# Shaping a minibinder against a transglutaminase domain-containing protein

How can a small helical protein grip a surface where charged side chains, polar groups and exposed backbone mingle with hydrophobic patches? Any polar group it buries gives up water and needs a replacement partner. That was the problem at this site on a transglutaminase domain-containing protein from the Patescibacteria group.

Target sequence: MKKNIEQLEKNQPKSQTEINQTVLDFLGNLTITIPQDLTVLKDKILNALESRPYNDKTKEHADSIQWKRTASKIIFDGYIYEGKACSDLAIVFLTLCKAAGVDGRLVKLKSIDGKKTHSIAEVNLNSIWYRIDPSARNSVPCEGALTNESIWGKKFKVWKKGRDVWDLNLSNINDEDKIRKHN

Starting binder, 67 residues: MKLEEWVLEYLAREILRYMEEKGMSLDEAIERVAKEFVDDNFVPNPEERTKEIIEQLKEFVKRKRAQ

Computed backbone of the complex, before any changes:
Amino acid sequence: MKKNIEQLEKNQPKSQTEINQTVLDFLGNLTITIPQDLTVLKDKILNALESRPYNDKTKEHADSIQWKRTASKIIFDGYIYEGKACSDLAIVFLTLCKAAGVDGRLVKLKSIDGKKTHSIAEVNLNSIWYRIDPSARNSVPCEGALTNESIWGKKFKVWKKGRDVWDLNLSNINDEDKIRKHN
Amino acid sequence: MKLEEWVLEYLAREILRYMEEKGMSLDEAIERVAKEFVDDNFVPNPEERTKEIIEQLKEFVKRKRAQ
């Protein structure tokens, strides 16, 4: 009995980026060998997932699942919430990159005024770091990892980088204050 | 900032989408896509880089129309 429970606990998902058959089936025969392949993957993800509106009718459900789904769960569910999905899309993107043999990490950003957070991906392809926002149709892989010493885009700074948001101790909507309250 | 040809081709698809789906003029769509590119790709010096990307997209469109 105790041994079986410990084995079951070891079999629980430890990361949002765990690869399973759902992830492999979605990846299919797509390979990632040049930067352009990253945009093919991004477009595949954005075209496959339904973008549901985020409004008063959907807010309760959208908030209840924030940062709770693994990549395979998001793919299986087949939807994300508009304007609330940057982490979900980055996690799906990174998991599919990993399944294709490409290492990457999630980059969590905080706006200078402290009011907004955002997530993007960095991937290492052929020993070069590329940044890409998998939630943005116009994003392409740009050479260069974001650094903590710079202000980026719409006045964002890097907060933390990790495998996924669970790796950053973010597991539900109540954890947003961890980002906003700390420098 | 110099964009590679494949990037310009990729962004041109979004320019056409804005023109077809949202009724934007060519110039409006170019400006929108250039601004979105700078924002979405976390490009440093965004105001200066937006102007550079607008010019590159305008030149790309002219070149494709001449072909």

All structures and outcomes here came from computational prediction, and none was confirmed by experiment. Each step tested one binder mutation against the reference, meaning the best design up to that point.

## The loop after helix 2

The first step, F42G, removed a binder ring that lay against the target's Leu109, His118, Ile120, Trp152 and Phe156. The mutant came out ahead in the prediction and became the reference. Gly42 formed a backbone-to-backbone hydrogen bond with target Gly153, and binder Asp40 gained hydrogen bonds to the target's Asn138 and Ser139, although binder Asp39 lost its salt bridge to Lys154. Glycine's flexibility may have allowed a backbone fit worth more than the hydrophobic contact.

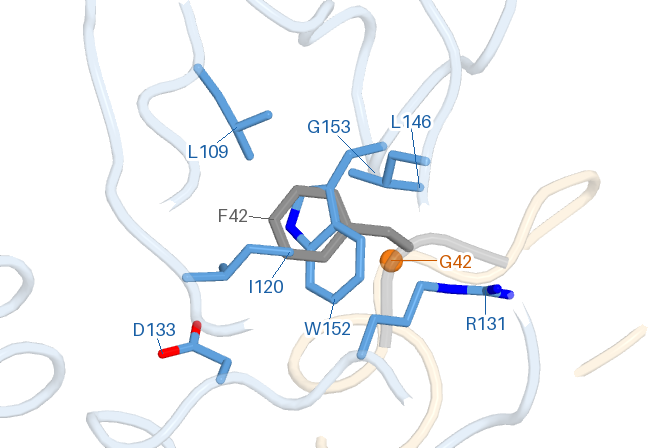
F42G, with the old side chain in gray, the new residue in orange and target residues, including Trp152 and Gly153, in blue. The close-ups each come from a single predicted structure, whose polar contacts are dashed; the text goes by what most predictions agree on, which may be fewer bonds.

## The face of helix 1

E14N replaced a binder glutamate that only grazed the target's Arg137 and Asn138. In the prediction it came out far ahead, and the reference now carried both mutations. Asn14 rested against Arg137 and hydrogen-bonded to Asn138, which also gained a hydrogen bond from binder Tyr18. A short, neutral amide apparently suited this polar spot better than a longer acid.

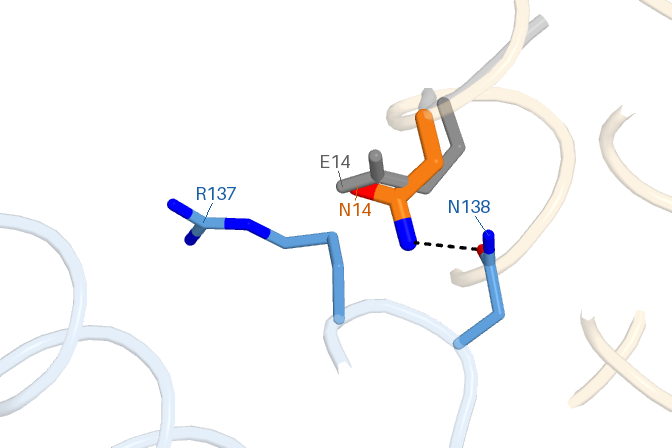
E14N beside target Arg137 and Asn138.

N14V exchanged that amide, with its contacts to Arg137 and Asn138, for a branched hydrocarbon. This design came out far behind in the prediction. Val14 hardly reached Asn138, and binder Leu11 lost its hold on the same target residue. Valine's side chain cannot hydrogen-bond, which was probably part of the cost.

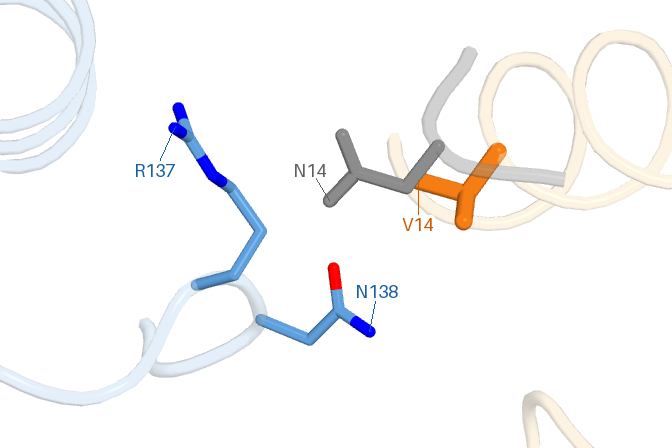
N14V with target Arg137 and Asn138.

W6M altered the binder tryptophan that covered the target's Gln36, Thr39, Val140 and Pro141. The prediction put it behind the reference. Met6 retained only Gln36, suggesting that a slender chain could not bridge the target's helix and loop as the broad indole had.

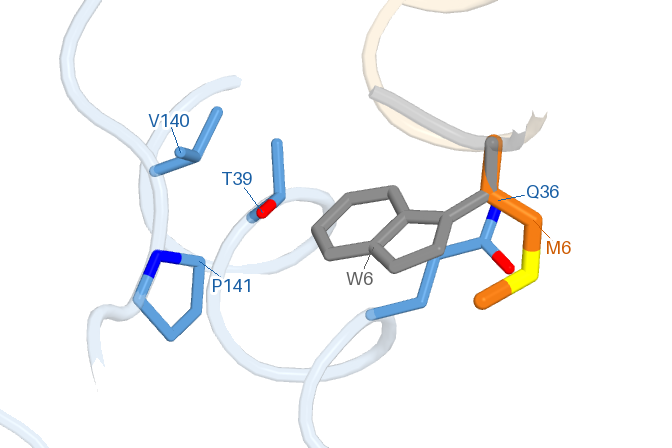
W6M among target Gln36, Thr39, Val140 and Pro141.

Next came Y10R. Binder Tyr10 sat against the target's Thr39, Asp43 and Val140, and hydrogen-bonded to Lys42, Asp43 and the backbone of Arg137. Arginine came out behind by a large predicted margin. It kept Thr39 and the backbone bond and formed a salt bridge with Asp43, but it lost Val140 and brought positive charge close to Lys42. The new ion pair seemingly could not offset those costs.

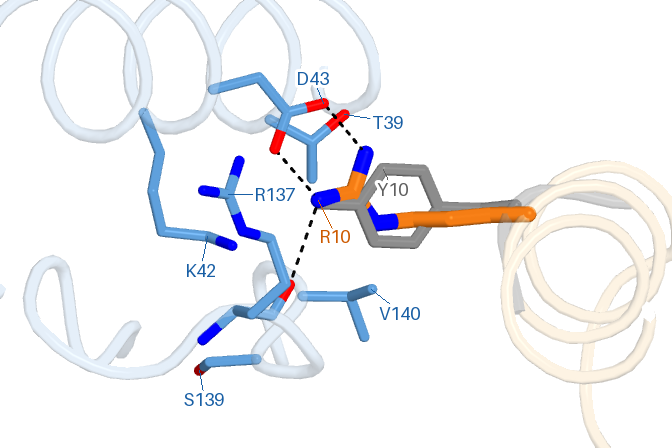
Y10R near target Thr39, Lys42, Asp43, Arg137 and Val140.

## Helix 2 along the target loop

F37D put an acid where the binder's phenylalanine leaned on target Val140. The result lagged far behind in the prediction. Asp37 made only faint contact with Asn138 and Val140, and binder Tyr18 and Asn41 each lost a hydrogen bond to Asn138. A small, charged side chain was likely a poor cover for the hydrophobic valine.

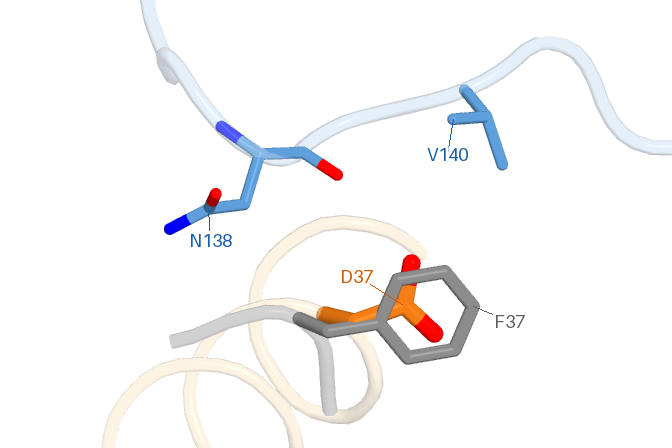
F37D next to target Asn138 and Val140.

N41W enlarged a binder residue that hydrogen-bonded to target Ser139 and the backbone of Asn138 and Val140, while touching Cys142. It came out behind in the prediction. Trp41 kept only the Cys142 contact, and neighboring Asp40 pulled away from the target's Ala136 and Asn138. The bulky ring presumably could not reproduce the amide's close pairing with the loop.

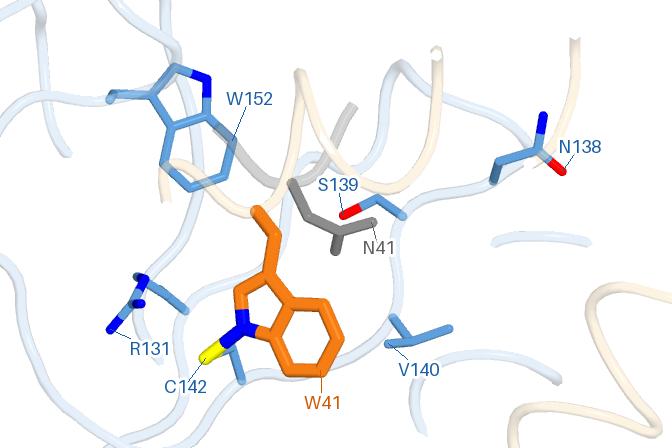
N41W with target Asn138, Ser139, Val140 and Cys142.

## Helix 1 around target Arg137 and Asn138

Y10H tried a smaller ring in place of the binder tyrosine that linked the target's Thr39, Lys42 and Asp43 with Arg137 and Val140. The prediction placed histidine behind. Only the hydrogen bond to the Arg137 backbone survived at this position, perhaps because the imidazole was too short to serve both sides.

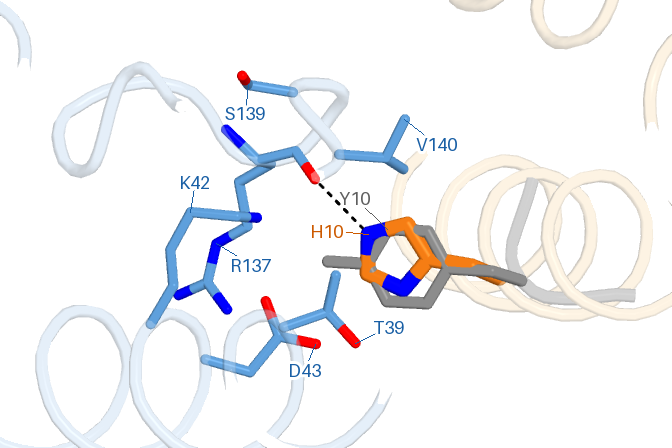
Y10H amid target Thr39, Lys42, Asp43, Arg137 and Val140.

With N14T, a hydroxyl-bearing side chain replaced the binder amide that lay on target Arg137 and bonded to Asn138. This step ended far behind in the prediction. Thr14 just brushed Asn138, and binder Tyr18 lost its hydrogen bond there. Taken with glutamate and valine, this suggested that polarity alone was insufficient and that asparagine's particular length and shape mattered.

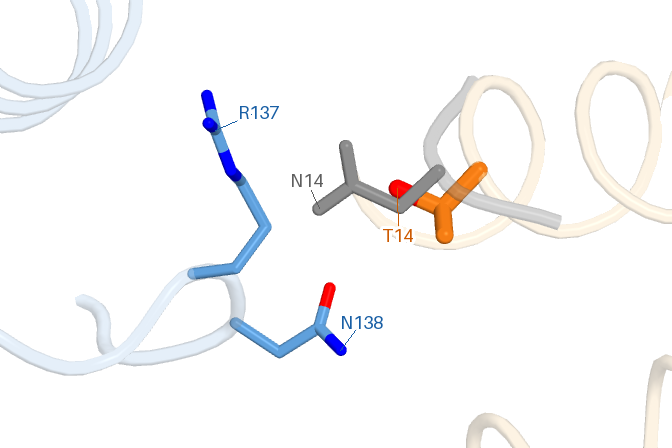
N14T alongside target Arg137 and Asn138.

L11K introduced a positive charge where the binder's leucine nestled against target Asn138. It came out far behind in the prediction. The model could not place this binder reliably, so there were no new contacts to interpret. A charge may be hard to accommodate in so sheltered a position, but that remained a guess.

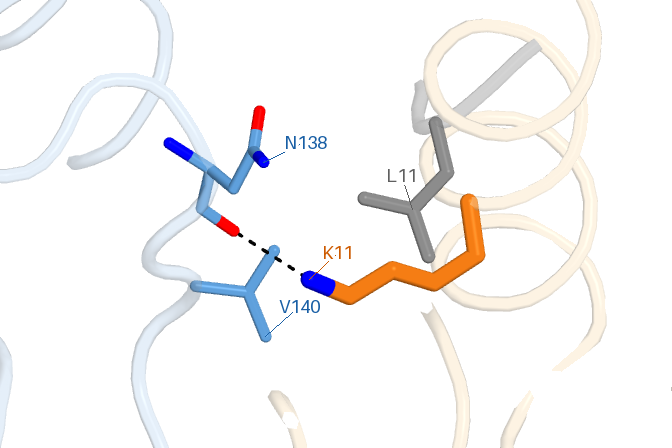
L11K with target Asn138 and Val140.

L11H replaced the same leucine, and its contact with Asn138, with a polar ring. Here too the prediction left the mutant far behind. His11 still lay against Asn138, but binder Tyr18 no longer hydrogen-bonded to it. That small change did not fully explain the drop, though both substitutions were consistent with a need for a nonpolar side chain.

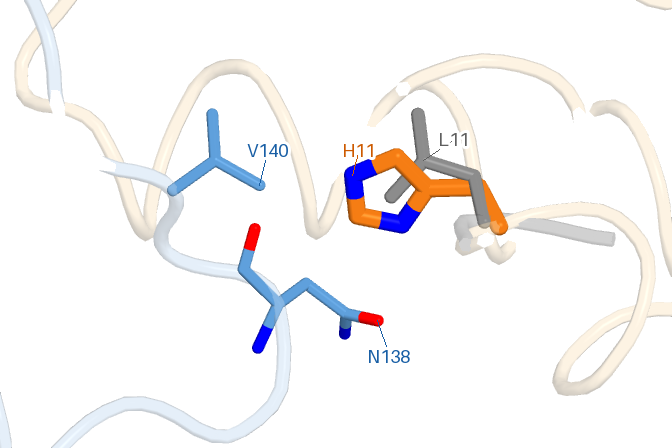
L11H close to target Asn138 and Val140.

## Helix 2 and the adjoining loop

F37Y added a hydroxyl to the binder ring resting on target Val140. The two designs came out about level in the prediction, and the reference kept phenylalanine. Tyr37 preserved the Val140 contact, so the ring seemed to do the work while the hydroxyl added little.

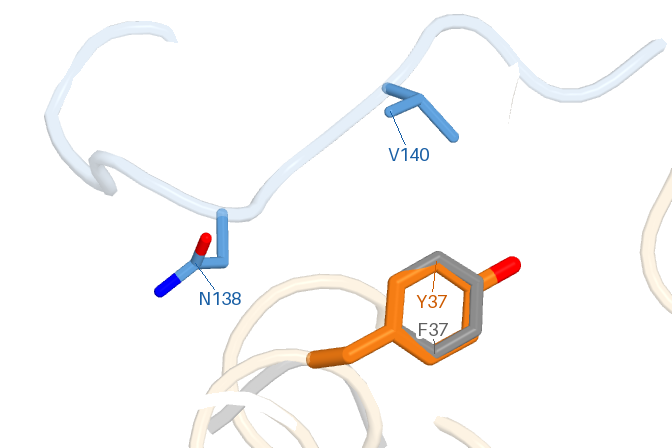
F37Y beside target Asn138 and Val140.

F37P swapped that ring on Val140 for a proline within helix 2. The predicted outcome was far behind the reference. The binder shifted on the target, leaving Pro37 in only marginal contact with Ala136, Asn138 and Ser139. Binder Asp40 gained a salt bridge to target Arg131 but let go of Ala136 and Asn138. Proline removed the aromatic surface and, lacking a backbone NH, may also have distorted the helix.

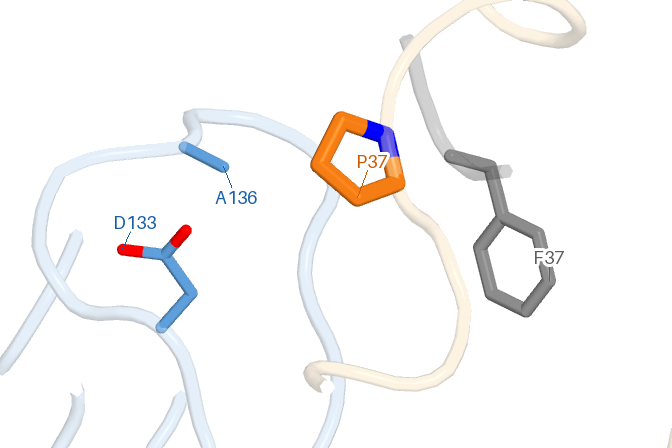
F37P near target Asp133 and Ala136, with the earlier binder superimposed on the new pose.

V43I added a methyl group to a binder loop residue that scarcely met target Gly153. It came out ahead in the prediction and joined F42G and E14N in the reference. Ile43 touched Gly153 just as lightly, so the contacts offered no explanation for the gain.

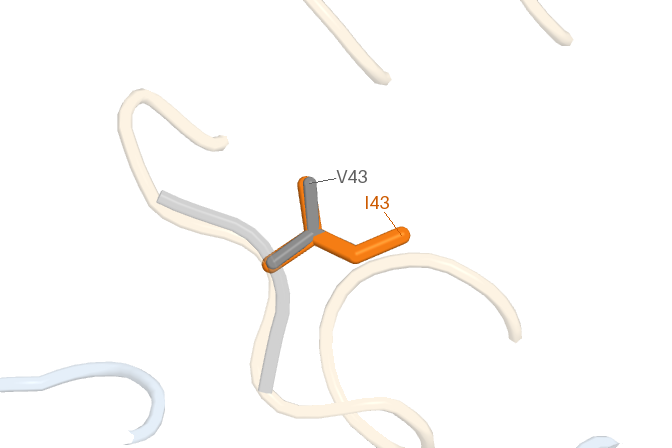
V43I, with no target residue near enough to be drawn.

## Between the target's helix and loop

Y10W placed a larger ring where the binder's tyrosine contacted the target's Thr39 and Val140 and hydrogen-bonded to Lys42, Asp43 and the Arg137 backbone. Tryptophan came out far behind in the prediction. It kept only Thr39, and binder Trp6 and Asn14 each lost contact with part of the target, though binder Arg17 gained a salt bridge to Asp43. Like arginine and histidine, it apparently lacked tyrosine's combination of a fitting ring and a well-placed hydroxyl.

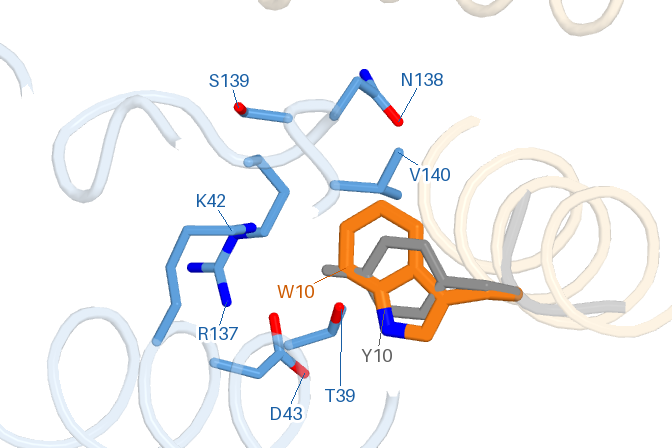
Y10W among target Thr39, Lys42, Asp43, Arg137 and Val140.

## What this target wants from a binder

The best design combined F42G, E14N and V43I. It came out far ahead of the starting binder in the prediction, with a confidently modelled interface.

Final binder: MKLEEWVLEYLARNILRYMEEKGMSLDEAIERVAKEFVDDNGIPNPEERTKEIIEQLKEFVKRKRAQ

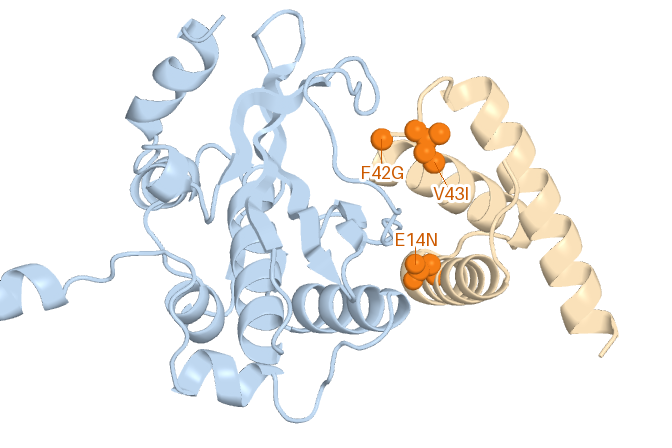
The final complex, with the target in pale blue, the binder in pale orange and the side chains that differ from the start as orange spheres.

The predictions favored a binder that enclosed the target loop from Arg137 to Pro141. Around target Val140, they preferred aromatic rings: tryptophan at binder position 6, phenylalanine or tyrosine at 37, and specifically tyrosine at 10, which also reached the target's Lys42 and Asp43. Around target Asn138, they preferred leucine at 11 and asparagine at 14 and 41. Binder Tyr18, Glu36 and Asp40 added hydrogen bonds there, though they were never mutated. In the binder's loop, glycine was favored at 42 and, for unclear reasons, isoleucine at 43.

The predictions argued against charged replacements at 10, 11 or 37, histidine at 11, valine or threonine at 14, bulk at 41 and proline at 37. On this surface, a new salt bridge did not compensate for disturbing the packing and hydrogen bonds along the target loop.